The target is an RpiR family transcriptional regulator, with this sequence: MNFFDQLSNRGIKLNPTEERIVNYLLEHYGILQDLKIAKVAEELYLSPNSIVRLCKKLGYHGFSELKYQIIHDRKQYGIEAAEQQTSVMDSLKQTLAINSRQNIEKTARLIYESRQVIFFALGLSRIVALDLAKKLEHLNKIIIVPDDRDNCILYANNLTPGQIAFFISYSGSTDIICKLSYIAQTRGVPIVTLTGMSQNPISGSSVVSLYAYFRKLNFRDADITSRIGFYLVTELILEEYMKLFRLEQQLEDEID

The starting minibinder has this sequence: SAFEAEFRRYGPRIKAALAKGGATVEIVKQLISVAKRFKSGSQPPADALRELRRLVEELERQTN

Modelled complex:
Amino acid sequence: MNFFDQLSNRGIKLNPTEERIVNYLLEHYGILQDLKIAKVAEELYLSPNSIVRLCKKLGYHGFSELKYQIIHDRKQYGIEAAEQQTSVMDSLKQTLAINSRQNIEKTARLIYESRQVIFFALGLSRIVALDLAKKLEHLNKIIIVPDDRDNCILYANNLTPGQIAFFISYSGSTDIICKLSYIAQTRGVPIVTLTGMSQNPISGSSVVSLYAYFRKLNFRDADITSRIGFYLVTELILEEYMKLFRLEQQLEDEID
Amino acid sequence: SAFEAEFRRYGPRIKAALAKGGATVEIVKQLISVAKRFKSGSQPPADALRELRRLVEELERQTN
Repeated sequence: MNFFDQLSNRGIKLNPTEERIVNYLLEHYGILQDLKIAKVAEELYLSPNSIVRLCKKLGYHGFSELKYQIIHDRKQYGIEAAEQQTSVMDSLKQTLAINSRQNIEKTARLIYESRQVIFFALGLSRIVALDLAKKLEHLNKIIIVPDDRDNCILYANNLTPGQIAFFISYSGSTDIICKLSYIAQTRGVPIVTLTGMSQNPISGSSVVSLYAYFRKLNFRDADITSRIGFYLVTELILEEYMKLFRLEQQLEDEID
Repeated sequence: SAFEAEFRRYGPRIKAALAKGGATVEIVKQLISVAKRFKSGSQPPADALRELRRLVEELERQTN
């Protein structure tokens, strides 16, 4: 707790009575702004002077200043947490808004109809592909996520009917991703793309183009941009796939 | 029963309809519901068979 950390850093030790006062204030945070010193004294069977002495010991001019510091420290923590959530929540909200329900459903149907899904994704985007692939494998879908550039090229050159090519790429414009997309086009399989919000070369040739909103973040040239928007899209695809999977299971139960 | 035999006969077509999406998925949901009501005995077998045939006909119209 930030307030107690300040006391510890200043070498202040509280006796049992003083701890009772502080704990009471923290437990009644919701009404603290309106709480009067006389009420606290009454509830704890103490004199108001005992509380004033505690305030002075803590370095405050009185009870009002103590209340203000407790409220301020807690409000500051709450503001910082909300700002962090707002940034992530804004990325999710924007990502949700830029993808139609119909495109998410179409993607799930394409995966459901397919014999096999080949993911083409590198770096942090490959980790997103692996997460979705594992979940779909648990639902009886055959998935391949090639682990390097050479294997990606091999699988692209060997695409056959019944397979789909699913690209996950932040830019959608790196040399290797564009090459793989071109190869997939010449093989004539359905192409699905999940990229950052951009006009990029690979989305123009897909049967479904999906997007995620990104706030670019680098540290000393290292890309640490969150992929949370990609995970939102892949989770939505999985939800739609689950609906089809469950209906198939129900249908088979009724046939038997 | 006649219902079970006919439902099983249409099974492959009903499964294929799941992949088409839209209104066909809703029809498949209704087919599952009819089969459940038949198995529970909550409607007469002749009514269940008539409903099955109606829903399969509707499914055929949606898929042309």

All structures and binding outcomes described here are computational predictions rather than measurements.

The first design changes the binder's leucine 18 to tyrosine, alanine 19 to tyrosine and lysine 39 to arginine, which is predicted to make it less sticky toward the target. At the start, Leu18 in the binder's first helix rests against target Leu247 and Glu248, while Ala19 meets target Tyr112 and Glu113. Lys39, in the second helix, forms a salt bridge with target Glu254. Two adjacent aromatic rings may be too bulky, but the variant has no reliable bound structure to confirm this. The starting sequence remains the working design.

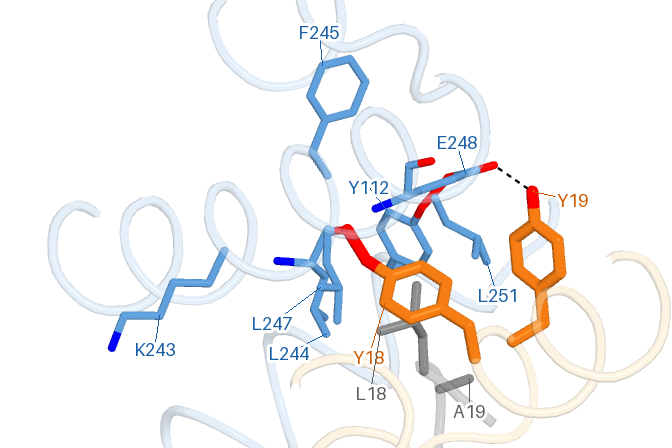
Leucine 18 to tyrosine and alanine 19 to tyrosine, with old side chains gray, new ones orange, and target residues including Tyr112, Leu247 and Glu248 blue. These views use one predicted model apiece and draw its polar contacts as dashes; the text goes by what most predictions agree on, which may be fewer bonds.

Placing alanine 19 to lysine, isoleucine 32 to valine and leucine 52 to methionine in the working design shifts predicted binding favorably. Lys19 keeps the contact with target Tyr112 but loses Glu113. Val32, in the second helix, meets target Gln250 and Leu251 as isoleucine does, and binder Val28 now reaches target Leu247. Perhaps the smaller side chain lets this helix settle closer, though no mutation is tested alone. Position 52, in the third helix, has no lasting target contact either way. All three mutations are carried forward.

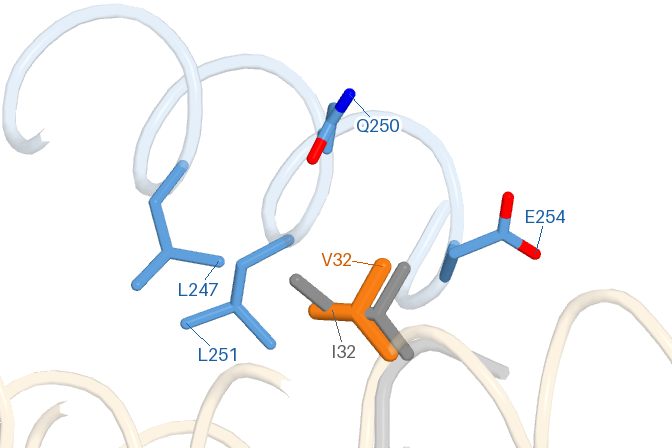
Isoleucine 32 to valine, beside target Leu247, Gln250, Leu251 and Glu254.

The variant with phenylalanine 7 to arginine, leucine 18 to glutamate and valine 32 to tyrosine is predicted to be a far weaker binder than the working design. Phe7, in the first helix, normally lies against target Leu251, Glu254 and Ile255. The variant cannot be placed with confidence, but chemistry suggests several costs: two hydrophobic contacts become charged, Glu18 could repel target Glu248, and tyrosine may crowd valine's space.

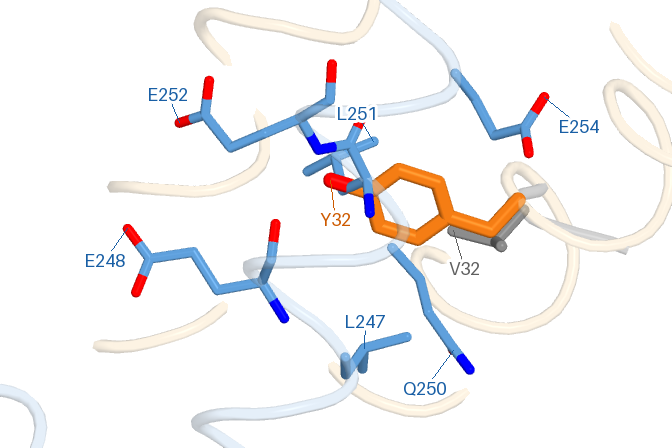
Valine 32 to tyrosine, laid onto the earlier design's pose near target Gln250 and Leu251.

Changing arginine 8 to glutamate and lysine 39 to arginine is expected to render the binder far less sticky. Arg8 only grazes target Ile255, whereas Lys39 pairs with target Glu254 and hydrogen-bonds to the backbone of Asp253 and Glu254. No dependable complex emerges. A new negative charge near this acidic stretch of the target is a plausible liability, although either mutation could contribute.

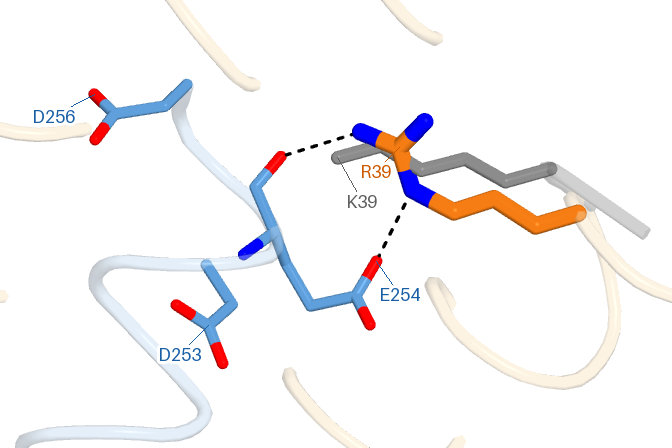
Lysine 39 to arginine, with target Asp253, Glu254 and Asp256.

Lysine 15 to glycine, introduced alone into the working design, shifts computed binding unfavorably. From the first helix, Lys15 lies along target Leu251, Glu252 and Ile255 and makes a salt bridge with Glu252. Lysine offers both a hydrocarbon stem for packing and a charged tip. Glycine has neither and tends to destabilize helices, so any of these effects might matter; the variant's placement is uncertain.

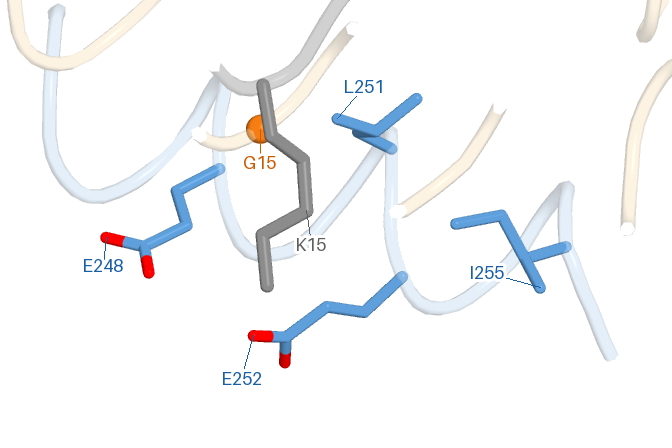
Lysine 15 to glycine, near target Leu251, Glu252 and Ile255.

Set against the working design, the variant with valine 25 to leucine and valine 32 to glutamate is modelled as a much weaker binder. Val25 ordinarily touches target Leu244, and Val32 sits against target Gln250 and Leu251. The new contacts are unresolved, but pressing a carboxylate against leucine would probably cost it water without supplying a charged partner.

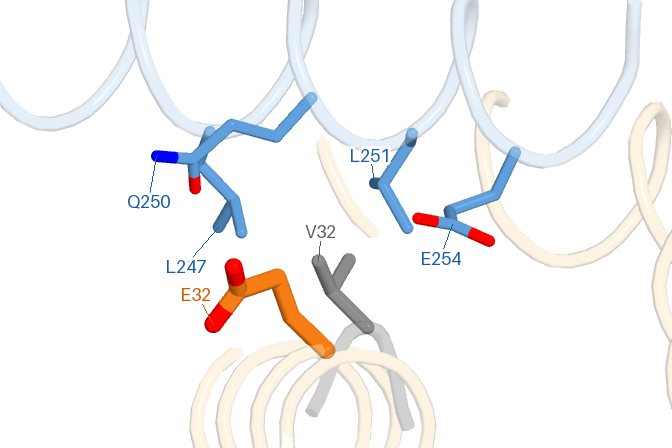
Valine 32 to glutamate, with target Gln250, Leu251 and Glu254.

Together, isoleucine 14 to methionine, valine 32 to serine and lysine 39 to histidine make the binder far less sticky in the prediction. Binder Ile14 and Val32 approach target Leu251 from different helices. With no trustworthy structure for the variant, we can only infer that serine offers too little hydrophobic surface, and that mostly neutral histidine poorly replaces lysine beside target Glu254.

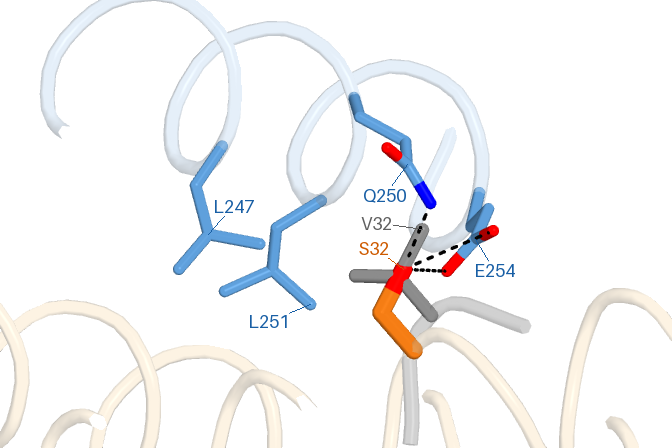
Valine 32 to serine, near target Leu247, Gln250 and Leu251.

Leucine 18 to tyrosine and lysine 39 to arginine, placed in the working design, move predicted binding in an unfavorable direction. Tyr18 retains leucine's contacts with target Tyr112, Leu247 and Glu248 and adds a hydrogen bond to the backbone of target Leu244. Arg39 keeps the salt bridge to target Glu254 but loses the backbone bond to Asp253. Elsewhere, binder Lys19 leaves target Tyr112 for a salt bridge with Glu248, and target Leu251 exchanges binder Phe7 for Val28. The added polar contacts apparently do not repay the rearrangement.

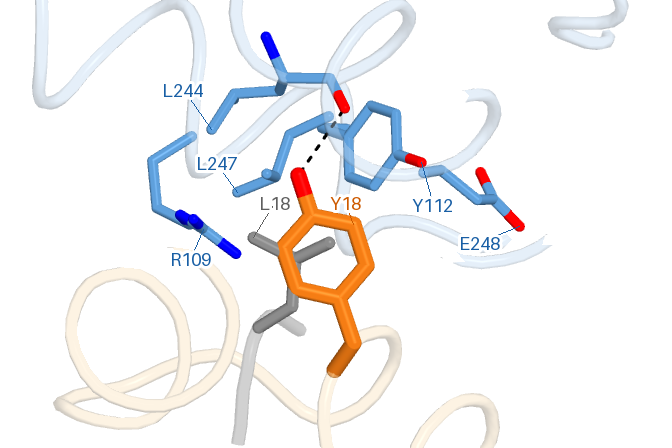
Leucine 18 to tyrosine, among target Tyr112, Leu244, Leu247 and Glu248.

The design with arginine 8 to isoleucine and lysine 39 to tyrosine is expected to bind far more weakly than the working design. It has no convincing bound arrangement. Both mutations remove positive charge near the target's acidic end, and tyrosine cannot reproduce lysine's salt bridge to target Glu254, so poorer charge matching is a reasonable guess.

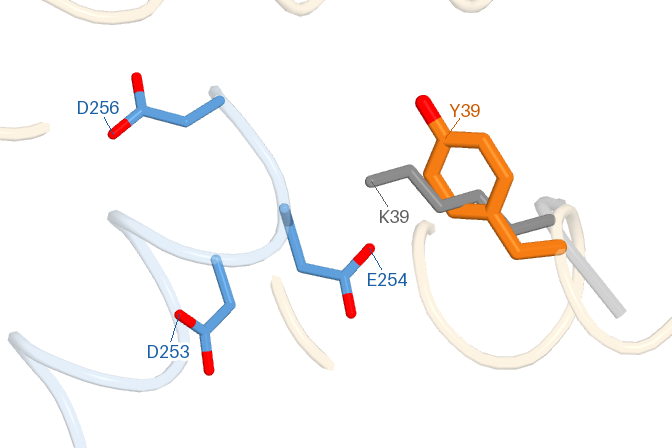
Lysine 39 to tyrosine, beside target Asp253, Glu254 and Asp256.

Changing lysine 19 to alanine, valine 32 to isoleucine and valine 56 to threonine is predicted to leave the binder less sticky. The first two mutations restore starting residues: Ala19 regains target Glu113, while binder Val28 loses target Leu247. This fits the idea that Lys19 or Val32 helps the interface. However, Thr56, which makes no persistent target contact, could also affect the binder's own fold.

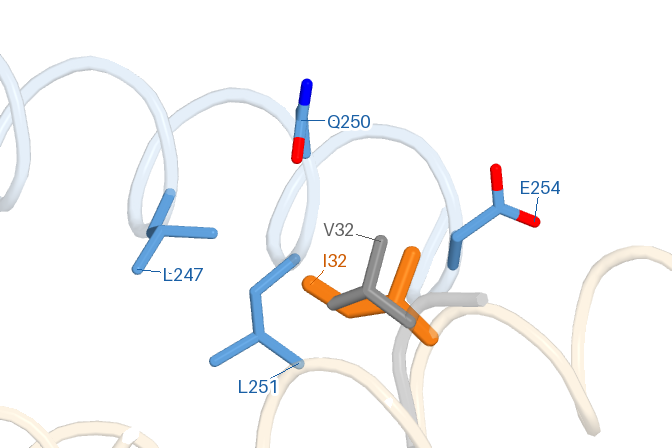
Valine 32 to isoleucine, with target Leu247, Gln250 and Leu251.

Putting isoleucine 14 to phenylalanine, lysine 29 to isoleucine and lysine 39 to asparagine into the working design shifts modelled binding sharply for the worse. The original residues meet target Leu251, Leu247 and Glu254, respectively. Their replacements cannot be located reliably, but phenylalanine may be too large, and asparagine lacks lysine's reach and charge.

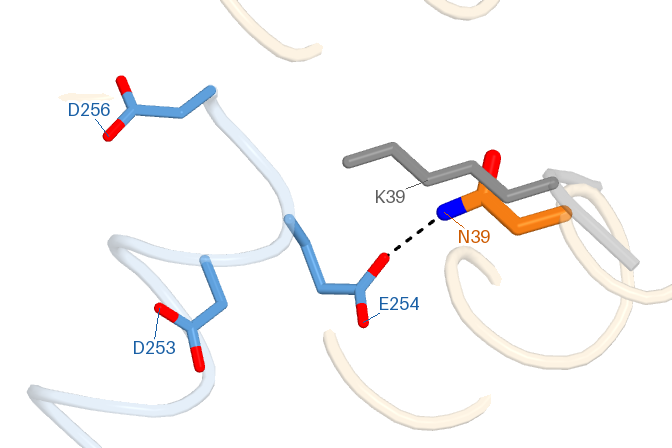
Lysine 39 to asparagine, near target Asp253, Glu254 and Asp256.

The alanine 46 to proline variant, set against the working design, is predicted to be a far stronger binder. Neither residue at this third-helix position makes sustained contact with the target, yet the binder repositions. Its Ile14 gains target Ile255, its Thr24 gains target Glu113, and its Lys15 gives up packing against target Glu252 and forms a salt bridge with Asp256. Binder Phe7 loses target Leu251 and Glu254. Proline restricts the backbone and may alter how the helices sit together, but the contacts alone do not explain so large a gain. Pro46 joins the working design.

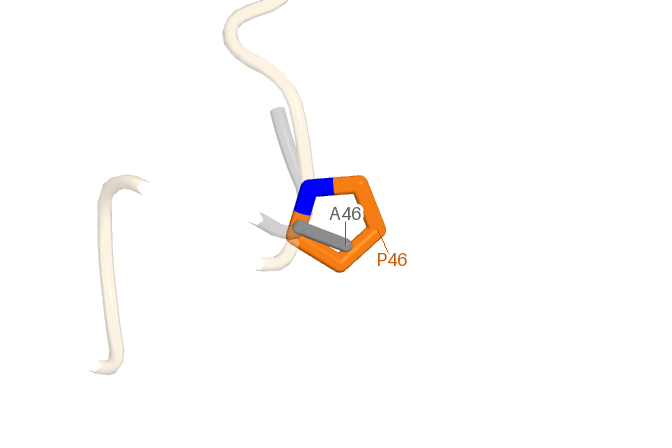
Alanine 46 to proline, with the old binder laid onto the new pose and no target residue close enough to draw.

Leucine 18 to lysine with glutamine 62 to lysine renders the binder much less sticky in the model. Leu18 now rests against target Glu248, and Lys18 adds a salt bridge there while also reaching target Leu251. Binder Gly22 gains a backbone hydrogen bond with target Glu113. However, binder Ile14 loses target Leu251, and target Arg115 loses both its faint contact with binder position 62 and its hydrogen bond with binder Thr63. These losses may outweigh the new charge pair.

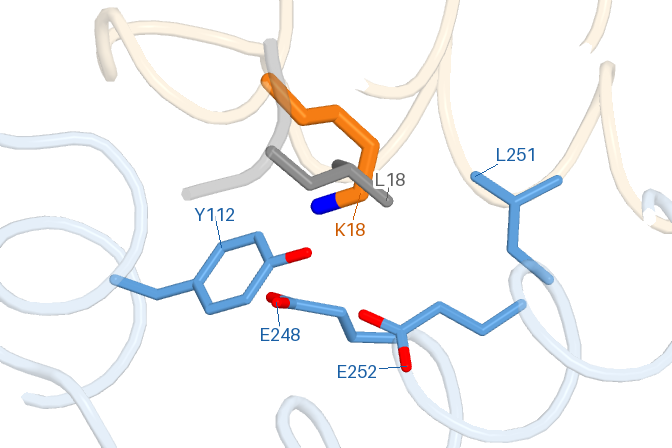
Leucine 18 to lysine, among target Tyr112, Glu248 and Leu251.

Leucine 18 to histidine, as the only mutation in the working design, shifts predicted binding very unfavorably. No reliable placement is found, but this comparison isolates position 18. Although its neighbor, target Glu248, is charged, glutamate also has a nonpolar stem, which leucine may cover better than a flat, polar ring can.

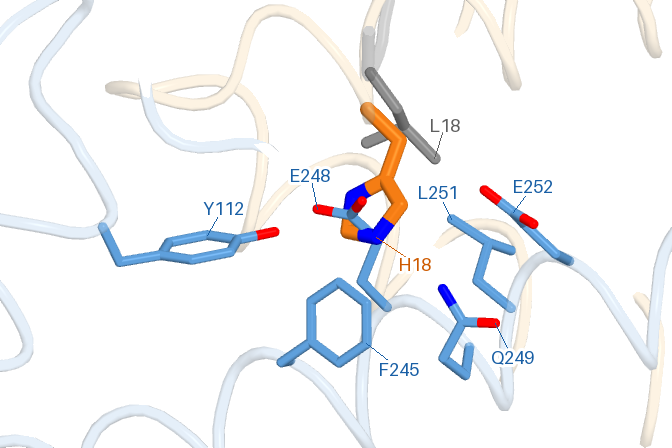
Leucine 18 to histidine, laid onto the earlier design's pose near target Tyr112, Glu248 and Leu251.

Compared with the working design, the variant with lysine 15 to arginine and alanine 23 to proline is computed to bind far more weakly. Arg15 keeps target Ile255 but pairs with Glu252 instead of Asp256. In the binder's loop, Pro23 loses alanine's light touch on target Tyr112 and Glu113. The binder moves: Phe7 recovers target Leu251 and Glu254, and Arg8 bonds to the backbone of target Ile255. Meanwhile, binder Ile14, Thr24 and Val25 lose target Ile255, Glu113 and Tyr112, respectively. This looks like a partial reversal of the arrangement that accompanies Pro46.

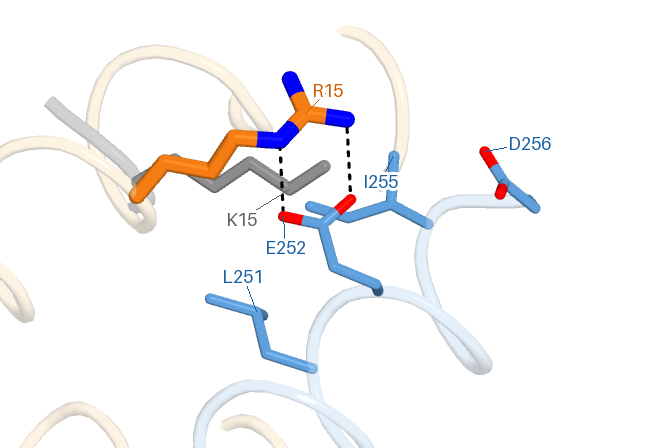
Lysine 15 to arginine, with the old binder laid onto the new pose beside target Glu252, Ile255 and Asp256.

Changing lysine 20 to glutamine, glycine 21 to aspartate and lysine 29 to histidine is expected to make the binder less sticky. Position 20 still just brushes target Arg115, and position 29 still meets target Leu247. In the loop, Gly21 only skims target Ser114 and Arg115, whereas Asp21 forms a salt bridge with target Lys141. These contacts do not account for the decline, and the working design is unchanged.

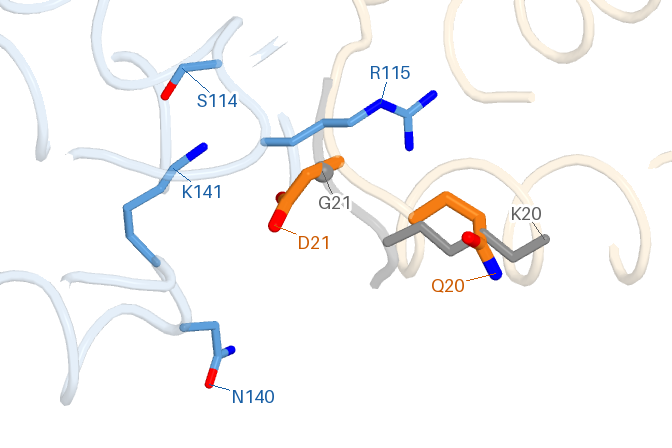
Glycine 21 to aspartate and lysine 20 to glutamine, near target Ser114, Arg115 and Lys141.

Proline 12 to alanine and glycine 21 to glutamine, placed in the working design, shift predicted binding favorably. Where glycine makes only glancing contact, Gln21 lies against target Arg115 and Ile142 and hydrogen-bonds to target Lys141 and the backbone of Asn140. Glutamine reaches farther than aspartate and can both donate and accept hydrogen bonds, which may suit this patch. Position 12 has no regular target contact before or after, but removing proline could steady the first helix, so the credit cannot be assigned. Both mutations are kept.

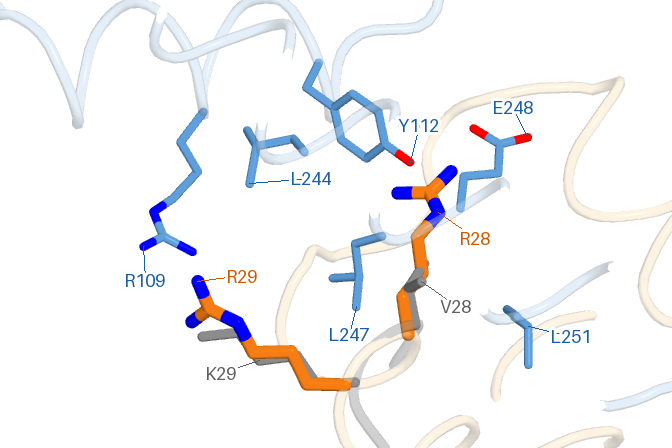
Valine 28 to arginine and lysine 29 to arginine, near target Arg109, Tyr112, Leu247 and Leu251.

One further comparison belongs just before that step, while the working design still has Pro12 and Gly21. The variant with valine 28 to arginine, lysine 29 to arginine and leucine 31 to methionine is predicted to be a far weaker binder, and is not kept. Val28 normally meets target Tyr112 and Leu247, with Lys29 on target Leu247 and Leu31 on target Leu251. The new contacts are uncertain, but a long, charged arginine probably fits valine's hydrophobic site poorly.

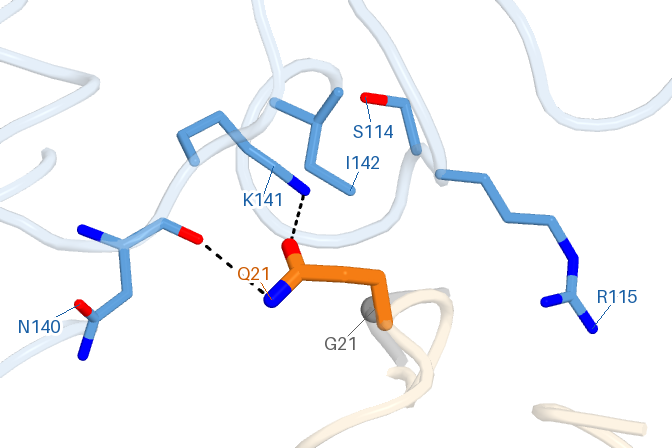
Glycine 21 to glutamine, with target Arg115, Asn140, Lys141 and Ile142.

The best design overall carries Ala12, Lys19, Gln21, Val32, Pro46 and Met52, and is predicted to bind far better than the start, with a confidently modelled interface. Its sequence is: SAFEAEFRRYGARIKAALKKQGATVEIVKQLVSVAKRFKSGSQPPPDALREMRRLVEELERQTN

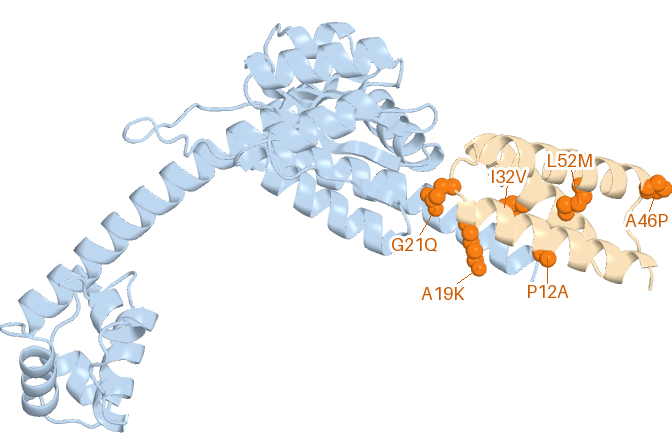
The whole final complex, with the target pale blue, the binder pale orange, and side chains that differ from the start as orange spheres.

The predictions favor aliphatic side chains against the target helix bearing Leu244, Leu247, Leu251 and Ile255. Binder Ile14, Val28, Leu31 and Val32 gather around target Leu251, Val25 spans target Leu244 and Tyr112, and Leu18 covers target Glu248. Leucine at 18 and valine at 32 are preferred to the aromatic, polar or charged replacements tried, although most of those come with other mutations.

Around this center, the predictions favor lysines at binder positions 15 and 39, facing target Asp256 and Glu254, and glutamine at 21, reaching target Arg115 and Asn140 through Ile142. Away from the interface they favor proline at 46. They argue against stripping positive charge from beside the target's acidic end, assuming that arginine can stand in for lysine, or trading hydrophobic packing for an extra salt bridge.